# Side-chain chemistry in a minibinder against a Methanolobus TIGR04255 family protein

A site built largely from β-strands poses two chemical problems at once. Its backbone amides and carbonyls need hydrogen-bond partners in the correct register, while the hydrophobic side chains beside them need a complementary surface. Such a site, on a TIGR04255 family protein from Methanolobus, was the target of a 93-residue minibinder. All structures and effects on binding were computed rather than measured, and reflect how a structure prediction model judged each interface.

Target sequence: MDNKERIDTIEFFIDSSKYHYNNLKQKLSDSNKPVVDEKGLRNVTGKGRVEVRIPVEFSYQKGFATELYEFYSFISSVMASINGMVDLKCRIVDGYTSERSFSFGEYMSKKGRKKLPDFKDSKIHELIFQNSEWIDEIRVMRNIIQHKPIQTFFQANLVFKAQIEGQEQFNDESHVKMFVPLMHEEPKEVTQFCDEVLINLETLWELIKQEI

Starting binder: GLTREQIKEIARIALRQAVKLSDEEEESFVNSIADMVLNGMSIFEIARAIAADKKLKKYFPAVLAAAGAAHFLYENPDRYPFEEVTVTVYYEE

Folding the sequences together gives this model.
């Protein structure tokens, strides 16, 4: 595999991660589409309101459907692109020639870096380390999902708008959020998490490309 | 799926937050909600049924909130476990 093929493969996995994230967003959006009275949309401003919160204690079904499958594919694709970036750097800058790809996990250890015959400080080395915390979160997630589902949970915000007098009108504007656990902080809403990851991933890749 | 008893319990939790009912009213309302959900009524059909029932209409936003929560959880078993369901009803007389 030459370096052009390695670059194309990195970009393939970045594109794959975006594809799966878009699918995840679409599935959440499909769950959140407004359902309006068949007589048409109507603006009910509704000054009176009631709000209730139901803590959900009933669970005997899977808490995940195809949204979780898309999230797992997103994580796997992100990590594959990162490992490709590390391997490319090790080959271009550090003299690595083995048939086996060099991984991010190996790169973060001194023992792993000693396998690199021409290892030296470089701009790409600095970029990898500057990004190592969020990348390590992805790596740990990827390793876990190879063995078992990550515990996720959902919050639903149901919004009904109604007019009782005159021509009755009822709208359903419900919204569902999916949350994922994190290693060092409170669970994060999945679209916020993926947005942040993709910004970091694309920024890192653009900066690495400038150095090669 | 959810049992009738689970649907009634969801509705009861919601009603108790939104309105003060007698024990007899509460039991009657949660049974009506469970009937509507288990009969496969849409949220629109449920809202209209509440508006058409003299006793339920008196407490329309509270009953709709309870029915909406129960209906949503009954119709979305693949999204379980939910940590929380929040229901907001905006209404005009």
């Amino acid at each position: 595999m030459d370096n052009k093929e390695r670059i194309d493969t990195i970009e393939f996995f970045i594109d794959s991660s975006k594809y799966h994230y878009n699918n995840l967003k679409q599935k959440l959006s499909d769950s959140n589409k407004p359902v309006v009275d068949e007589k048409g949309l109507r603006n009910v401003t509704g000054k009176g309101r009631v709000e209730v919160r139901i803590p959900v204690e009933f669970s005997y079904q899977k808490g995940f459907a195809t949204e979780l499958y898309e999230f797992y594919s997103f994580i796997s694709s992100v990590m594959a692109s990162i490992n490709g970036m590390v391997d490319l750097k090790c080959r271009i800058v550090d003299g690595y020639t083995s048939e086996r790809s060099f991984s991010f996990g190996e790169y973060m250890s001194k023992k792993g870096r000693k396998k690199l015959p021409d290892f030296k400080d470089s701009k790409i080395h600095e970029l990898i380390f500057q990004n190592s915390e969020w990348i390590d979160e992805i790596r740990v997630m990827r390793n876990i999902i190879q063995h078992k589902p990550i515990q996720t949970f959902f919050q639903a915000n149901l919004v009904f708008k109604a007019q009782i007098e005159g021509q009755e009108q009822f709208n359903d504007e419900s919204h569902v959020k999916m949350f994922v656990p994190l290693m060092h902080e409170e669970p994060k809403e999945v679209t916020q998490f993926c947005d942040e990851v993709l910004i970091n991933l694309e920024t890192l890749w653009e900066l690495i490309k400038q150095e090669i | 799926g959810l049992t009738r008893e689970q649907i009634k319990e969801i509705a009861r939790i919601a009603l108790r937050q939104a309105v003060k009912l007698s024990d007899e009213e509460e039991e009657s309302f949660v049974n009506s909600i469970a009937d509507m959900v288990l009969n496969g009524m849409s949220i629109f059909e449920i809202a209209r049924a509440i508006a058409a029932d003299k006793k339920l209409k008196k407490y329309f936003p509270a009953v709709l909130a309870a029915a909406g929560a129960a209906h949503f959880l009954y119709e979305n078993p693949d999204r379980y476990p939910f940590e929380e369901v929040t229901v907001t009803v905006y209404y005009e007389e």

In the starting model, the binder's C-terminal strand lay between two target segments, G48–V56 and F154–I164, and made backbone hydrogen bonds to both. Its helices covered neighbouring hydrophobic residues. Each variant was made from, and compared with, the running best, initially this design.

## I13R and T88D

Once I13R and T88D were made, the predicted interaction was severely undermined, and no reliable pose emerged. Binder I13, in the first helix, had only grazed target R53, I54 and P55, whereas strand residue T88 had made backbone hydrogen bonds to target L158 and F160. Aspartate suits strands less well than threonine, and the new arginine may have been repelled by target R53. Either could have been responsible.

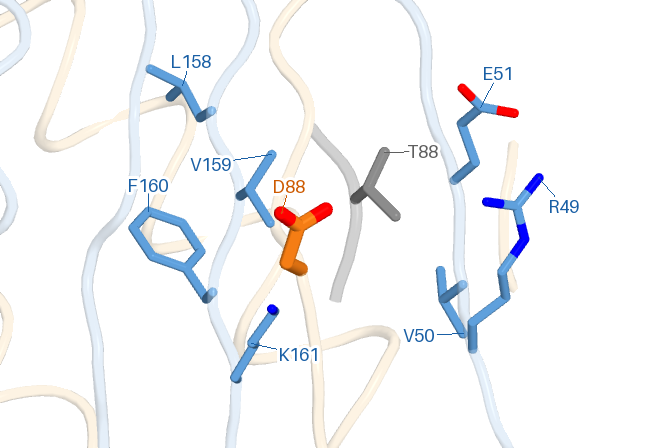
T88D laid onto the earlier pose near target R49, L158, V159 and F160, with the old side chain gray, the new one orange and target residues blue. Here and below, any dashes link polar atoms that lie close in one sampled model; a bond that most other predictions lack is treated as absent in the text.

## F44W and V89W

With F44W and V89W included, the binder was predicted to underperform the running best by a wide margin. Helical F44 had rested against target V35, V36, D37 and F170, while strand residue V89 had hydrogen-bonded to the target V50 backbone and contacted F160. The variant could not be placed with confidence. One or both indole rings were plausibly too bulky.

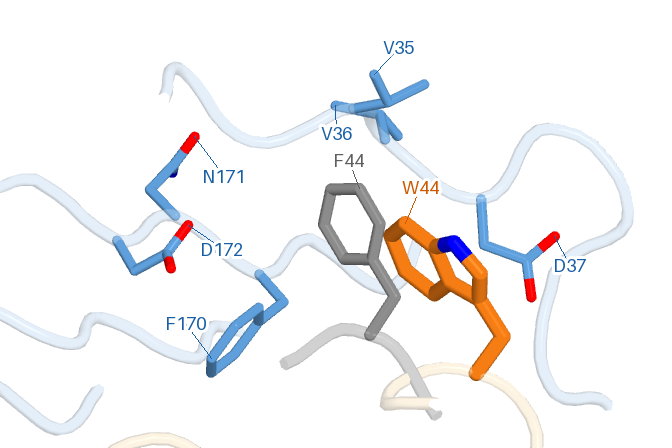
F44W beside target V35, V36, D37 and F170.

## V85A

V85A was classified as strongly affinity-reducing in the prediction, which gave no dependable pose. This strand valine had paired with the backbone of target I54 and packed against A156 and L158. Alanine can make the same hydrogen bonds, so the loss probably reflected its smaller hydrophobic surface and weaker preference for strands.

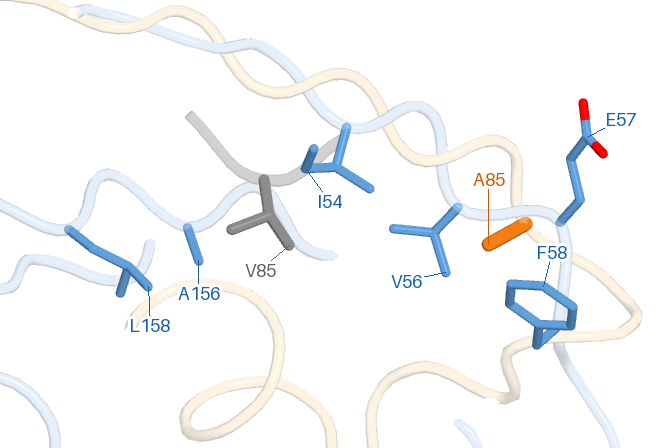
V85A laid onto the earlier pose near target I54, V56, A156 and L158.

## F82I and V87F

F82I and V87F rendered the modelled binder less sticky toward the target, and its placement became uncertain. F82, in the loop preceding the strand, had covered target V56 and F154–A156. Strand residue V87 had fitted among target V52, L158 and F160. Isoleucine may have covered too little, or phenylalanine may have crowded a valine-sized space.

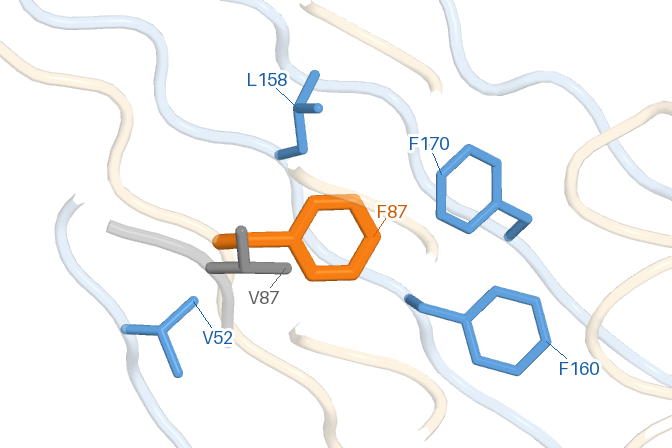
V87F among target V52, L158, F160 and F170.

## F60M

The F60M variant's predicted grip was about as tight as before. The helical phenylalanine had contacted target A162 and I164. Methionine only brushed I164, although binder P61 now packed against that residue, so the ring appeared dispensable. The starting design remained the running best.

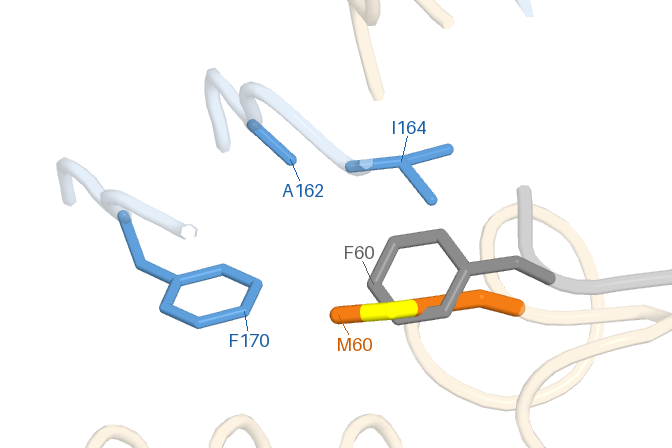
F60M near target A162, I164 and F170.

## P77I

Once P77I was made, the computed interaction was strengthened. The loop proline had scarcely reached target Q61 and K62, whereas isoleucine packed against target Y60. Hydrophobic contact with this ring is a likely explanation, although removing proline may also have relaxed the loop. This variant became the running best.

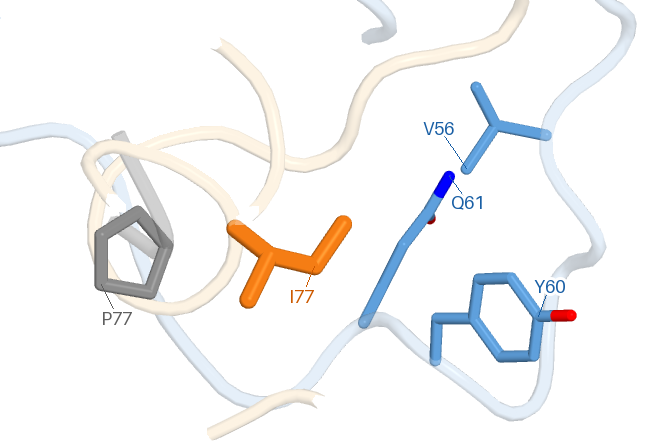
P77I near target V56, Y60 and Q61.

## L2F and R48Y

A binder carrying L2F and R48Y was expected to track the running best closely. Near the N-terminus, phenylalanine contacted target Y60 as leucine had. Helical R48 gave up a salt bridge to target D37 and contact with L41, and tyrosine merely skimmed E168 and F170. The bridge thus seemed inessential, though new contacts from binder I10 and I13 to target I54 may have compensated. Neither mutation was kept.

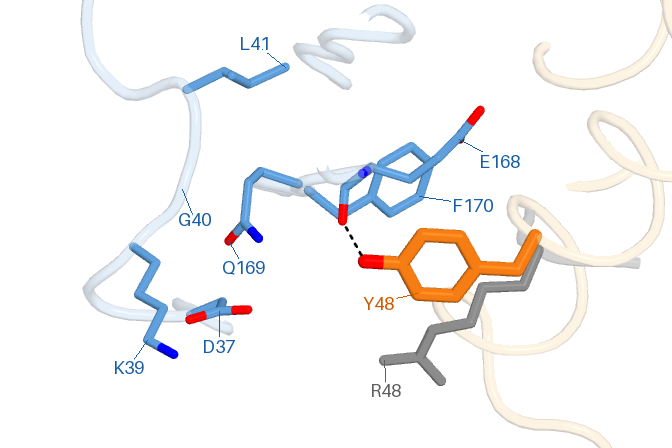
R48Y near target D37, L41, E168 and F170.

## F44R and E83R

The F44R and E83R pair was predicted to be affinity-enhancing. R44 lost phenylalanine's contacts with target V35 and D37 but still lay against F170 and hydrogen-bonded to its backbone, a dual role suited to arginine's aliphatic stem and polar tip. At the entrance to the strand, R83 kept the backbone bonds to target V56 and F154 and the contact with F153, but lost a hydrogen bond to Q155.

Elsewhere, binder Y80, E84 and Y90 gained packing contacts, while the salt bridge from binder R48 to target D37 disappeared. The two mutations could not be credited separately, and both were carried forward.

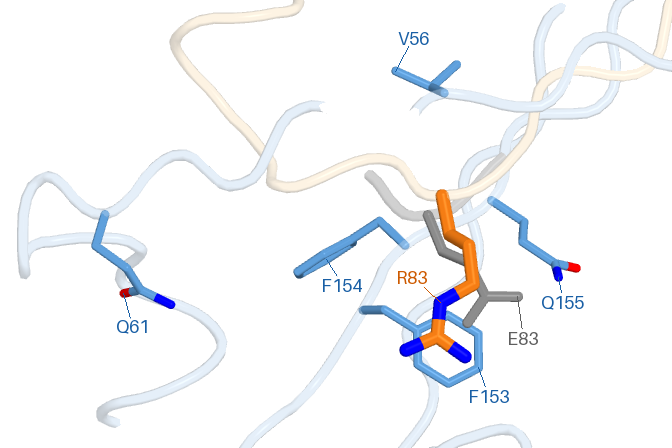
E83R near target V56, F153, F154 and Q155.

## Y80F and E93M

Y80F and E93M left the binder no more or less sticky in the model. Without its hydroxyl, loop residue 80 lost hydrogen bonds to target S31 and E67 but still contacted S31 and F154. At the C-terminus, methionine packed on target I164 and removed a like-charge approach to E165, along with a backbone bond to it. Gains and losses may have cancelled, and the pair was not retained.

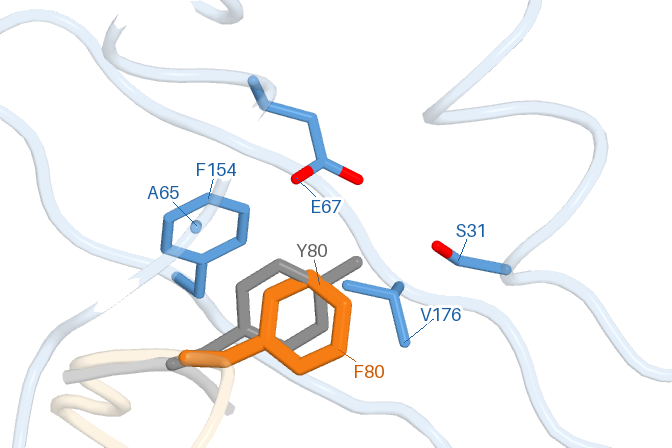
Y80F near target S31, E67, F154 and V176.

## A62S

The A62S variant's computed hold on the target was essentially unchanged. Alanine and serine at this helical position both made only marginal contact with target V50, probably too little for a hydroxyl to matter. Alanine was kept.

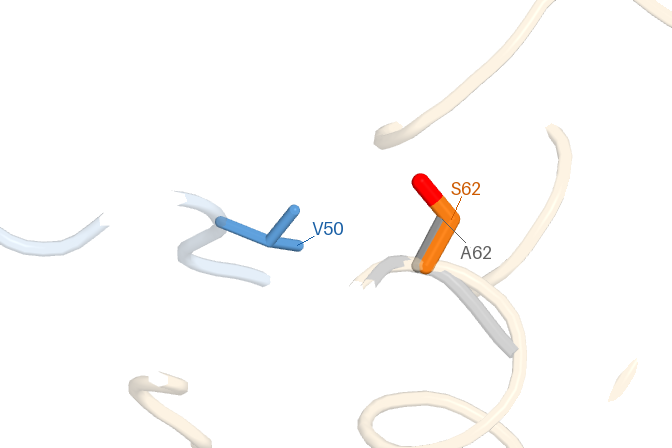
A62S beside target V50.

## A14S and E84L

With A14S and E84L in place, the predicted interaction was preserved as in the running best. Helical residue 14 still contacted target I54. On the strand, leucine forfeited the salt bridge to target R53 but retained packing on R53 and Q155 and backbone pairing with A156. Position 84 therefore seemed not to require a charge. Neither mutation was adopted.

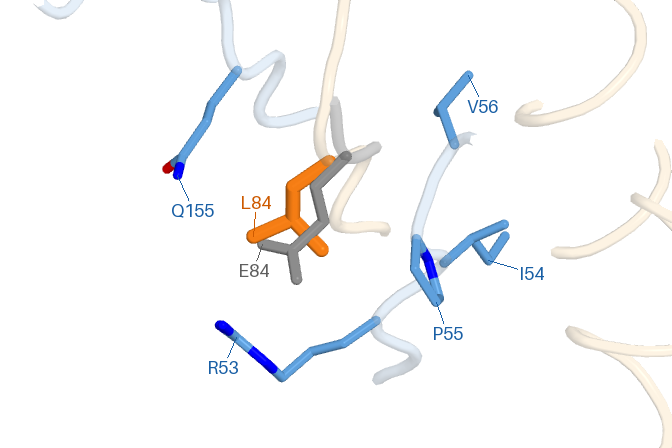
E84L near target R53, P55 and Q155.

## I43K and Y91M

When I43K and Y91M were included, the binder was predicted to underperform the running best. Helical K43 kept isoleucine's contacts with target F160 and F170 and added a salt bridge to D172. Strand residue M91 lost tyrosine's backbone bond to target G48 and its packing on G48 and I164, touching V44, G46, K47 and A162 instead. Weaker strand pairing, or the cost of placing a charge against aromatic rings, may have outweighed the new bridge. Both mutations were discarded.

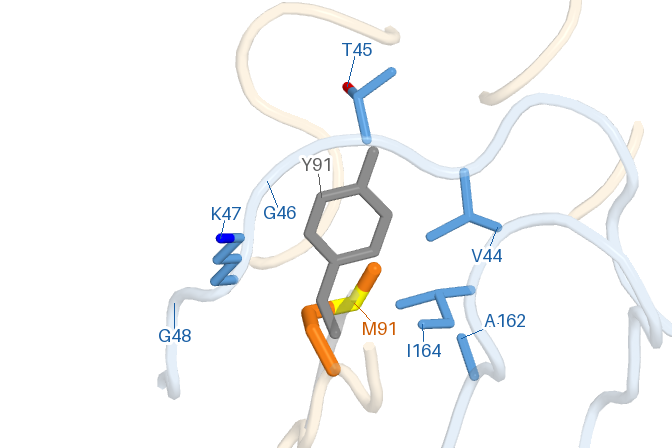
Y91M near target V44, G46, K47, G48, A162 and I164.

## F82W and E92N

F82W with E92N fell into the affinity-enhancing class in the prediction. Tryptophan retained the loop's contacts with target F154–A156 and V176 and also reached V56, consistent with a broad patch that accommodates a larger ring. At the strand's end, asparagine reproduced glutamate's contact with target V44 and backbone bonds to A162 and I164. The contacts pointed toward tryptophan as the cause, but neither mutation was tested alone. The pair entered the running best.

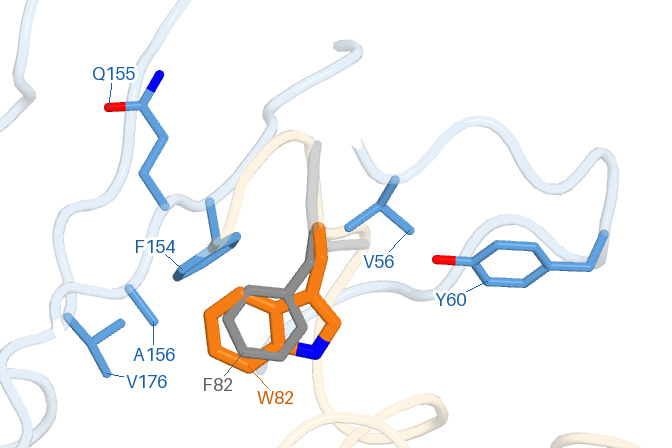
F82W among target V56, F154, Q155, A156 and V176.

## N92L

N92L made the modelled binder neither more nor less sticky. Leucine kept the backbone bond to target A162 but lost the bond to I164 and contact with V44, suggesting some slack at this end of the strand. Asparagine was retained.

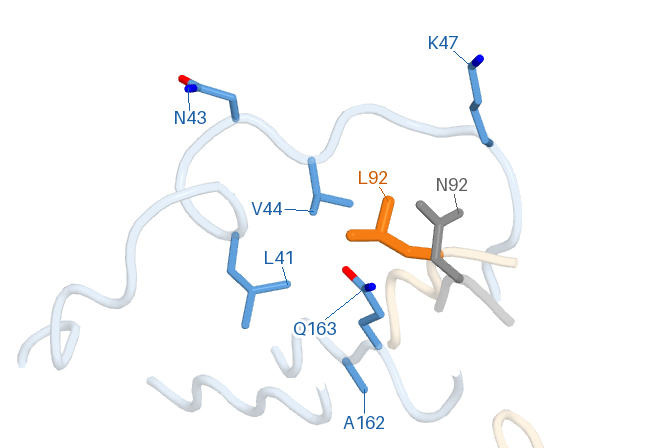
N92L near target V44, A162 and Q163.

## F60Y and N92K

The predicted grip of the F60Y and N92K variant was no tighter or looser than before. Helical Y60 contacted target I164 as well as A162, and K92 made the same contacts as asparagine. Both positions again appeared tolerant, and neither mutation was kept.

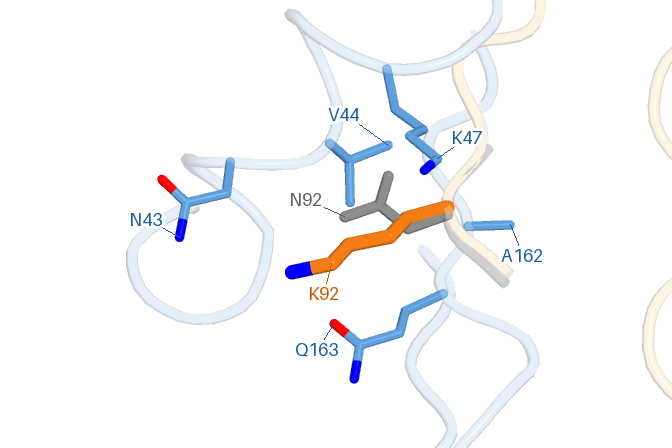
N92K near target N43, V44, K47 and A162.

## What the predictions favor

The overall best design carried F44R, P77I, F82W, E83R and E92N. It had a confidently modelled interface and was predicted to bind far better than the start.

Final binder: GLTREQIKEIARIALRQAVKLSDEEEESFVNSIADMVLNGMSIREIARAIAADKKLKKYFPAVLAAAGAAHFLYENIDRYPWREVTVTVYYNE

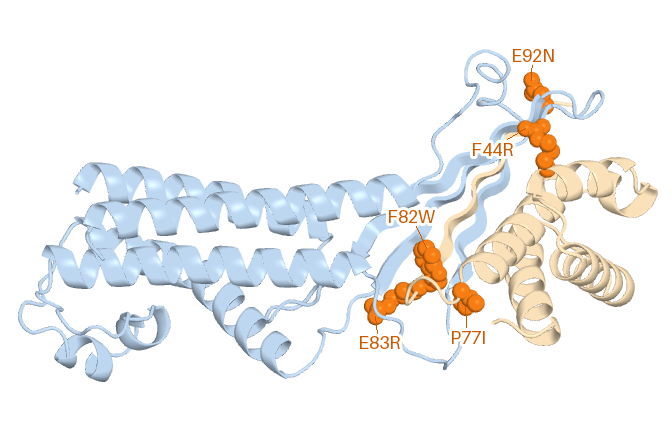
The final complex, with the target pale blue, the binder pale orange and side chains that differ from the start shown as orange spheres.

The predictions favor a binder strand paired along both sides, with small β-branched side chains facing the hydrophobic surface formed by target V52, L158 and F160. The clearest case was binder V85. Support for V87, T88 and V89 came only from paired mutations, as did that for I43 against target F160 and F170 and for Y91 beside target G48.

Around this core, the predictions favor isoleucine at binder position 77, against target Y60. Combined mutations also supported a large aromatic at 82, over target V56 and F154–A156, and arginines at 44, beside target F170, and at 83. Binder positions 60, 62, 84 and 92 tolerated the substitutions tried, and salt bridges to target D37 and R53 appeared optional. The changes to avoid are shrinking V85 and, less certainly, introducing bulky rings at 87 or 89, aspartate at 88 or arginine at 13, or trading strand pairing and hydrophobic character for an extra salt bridge.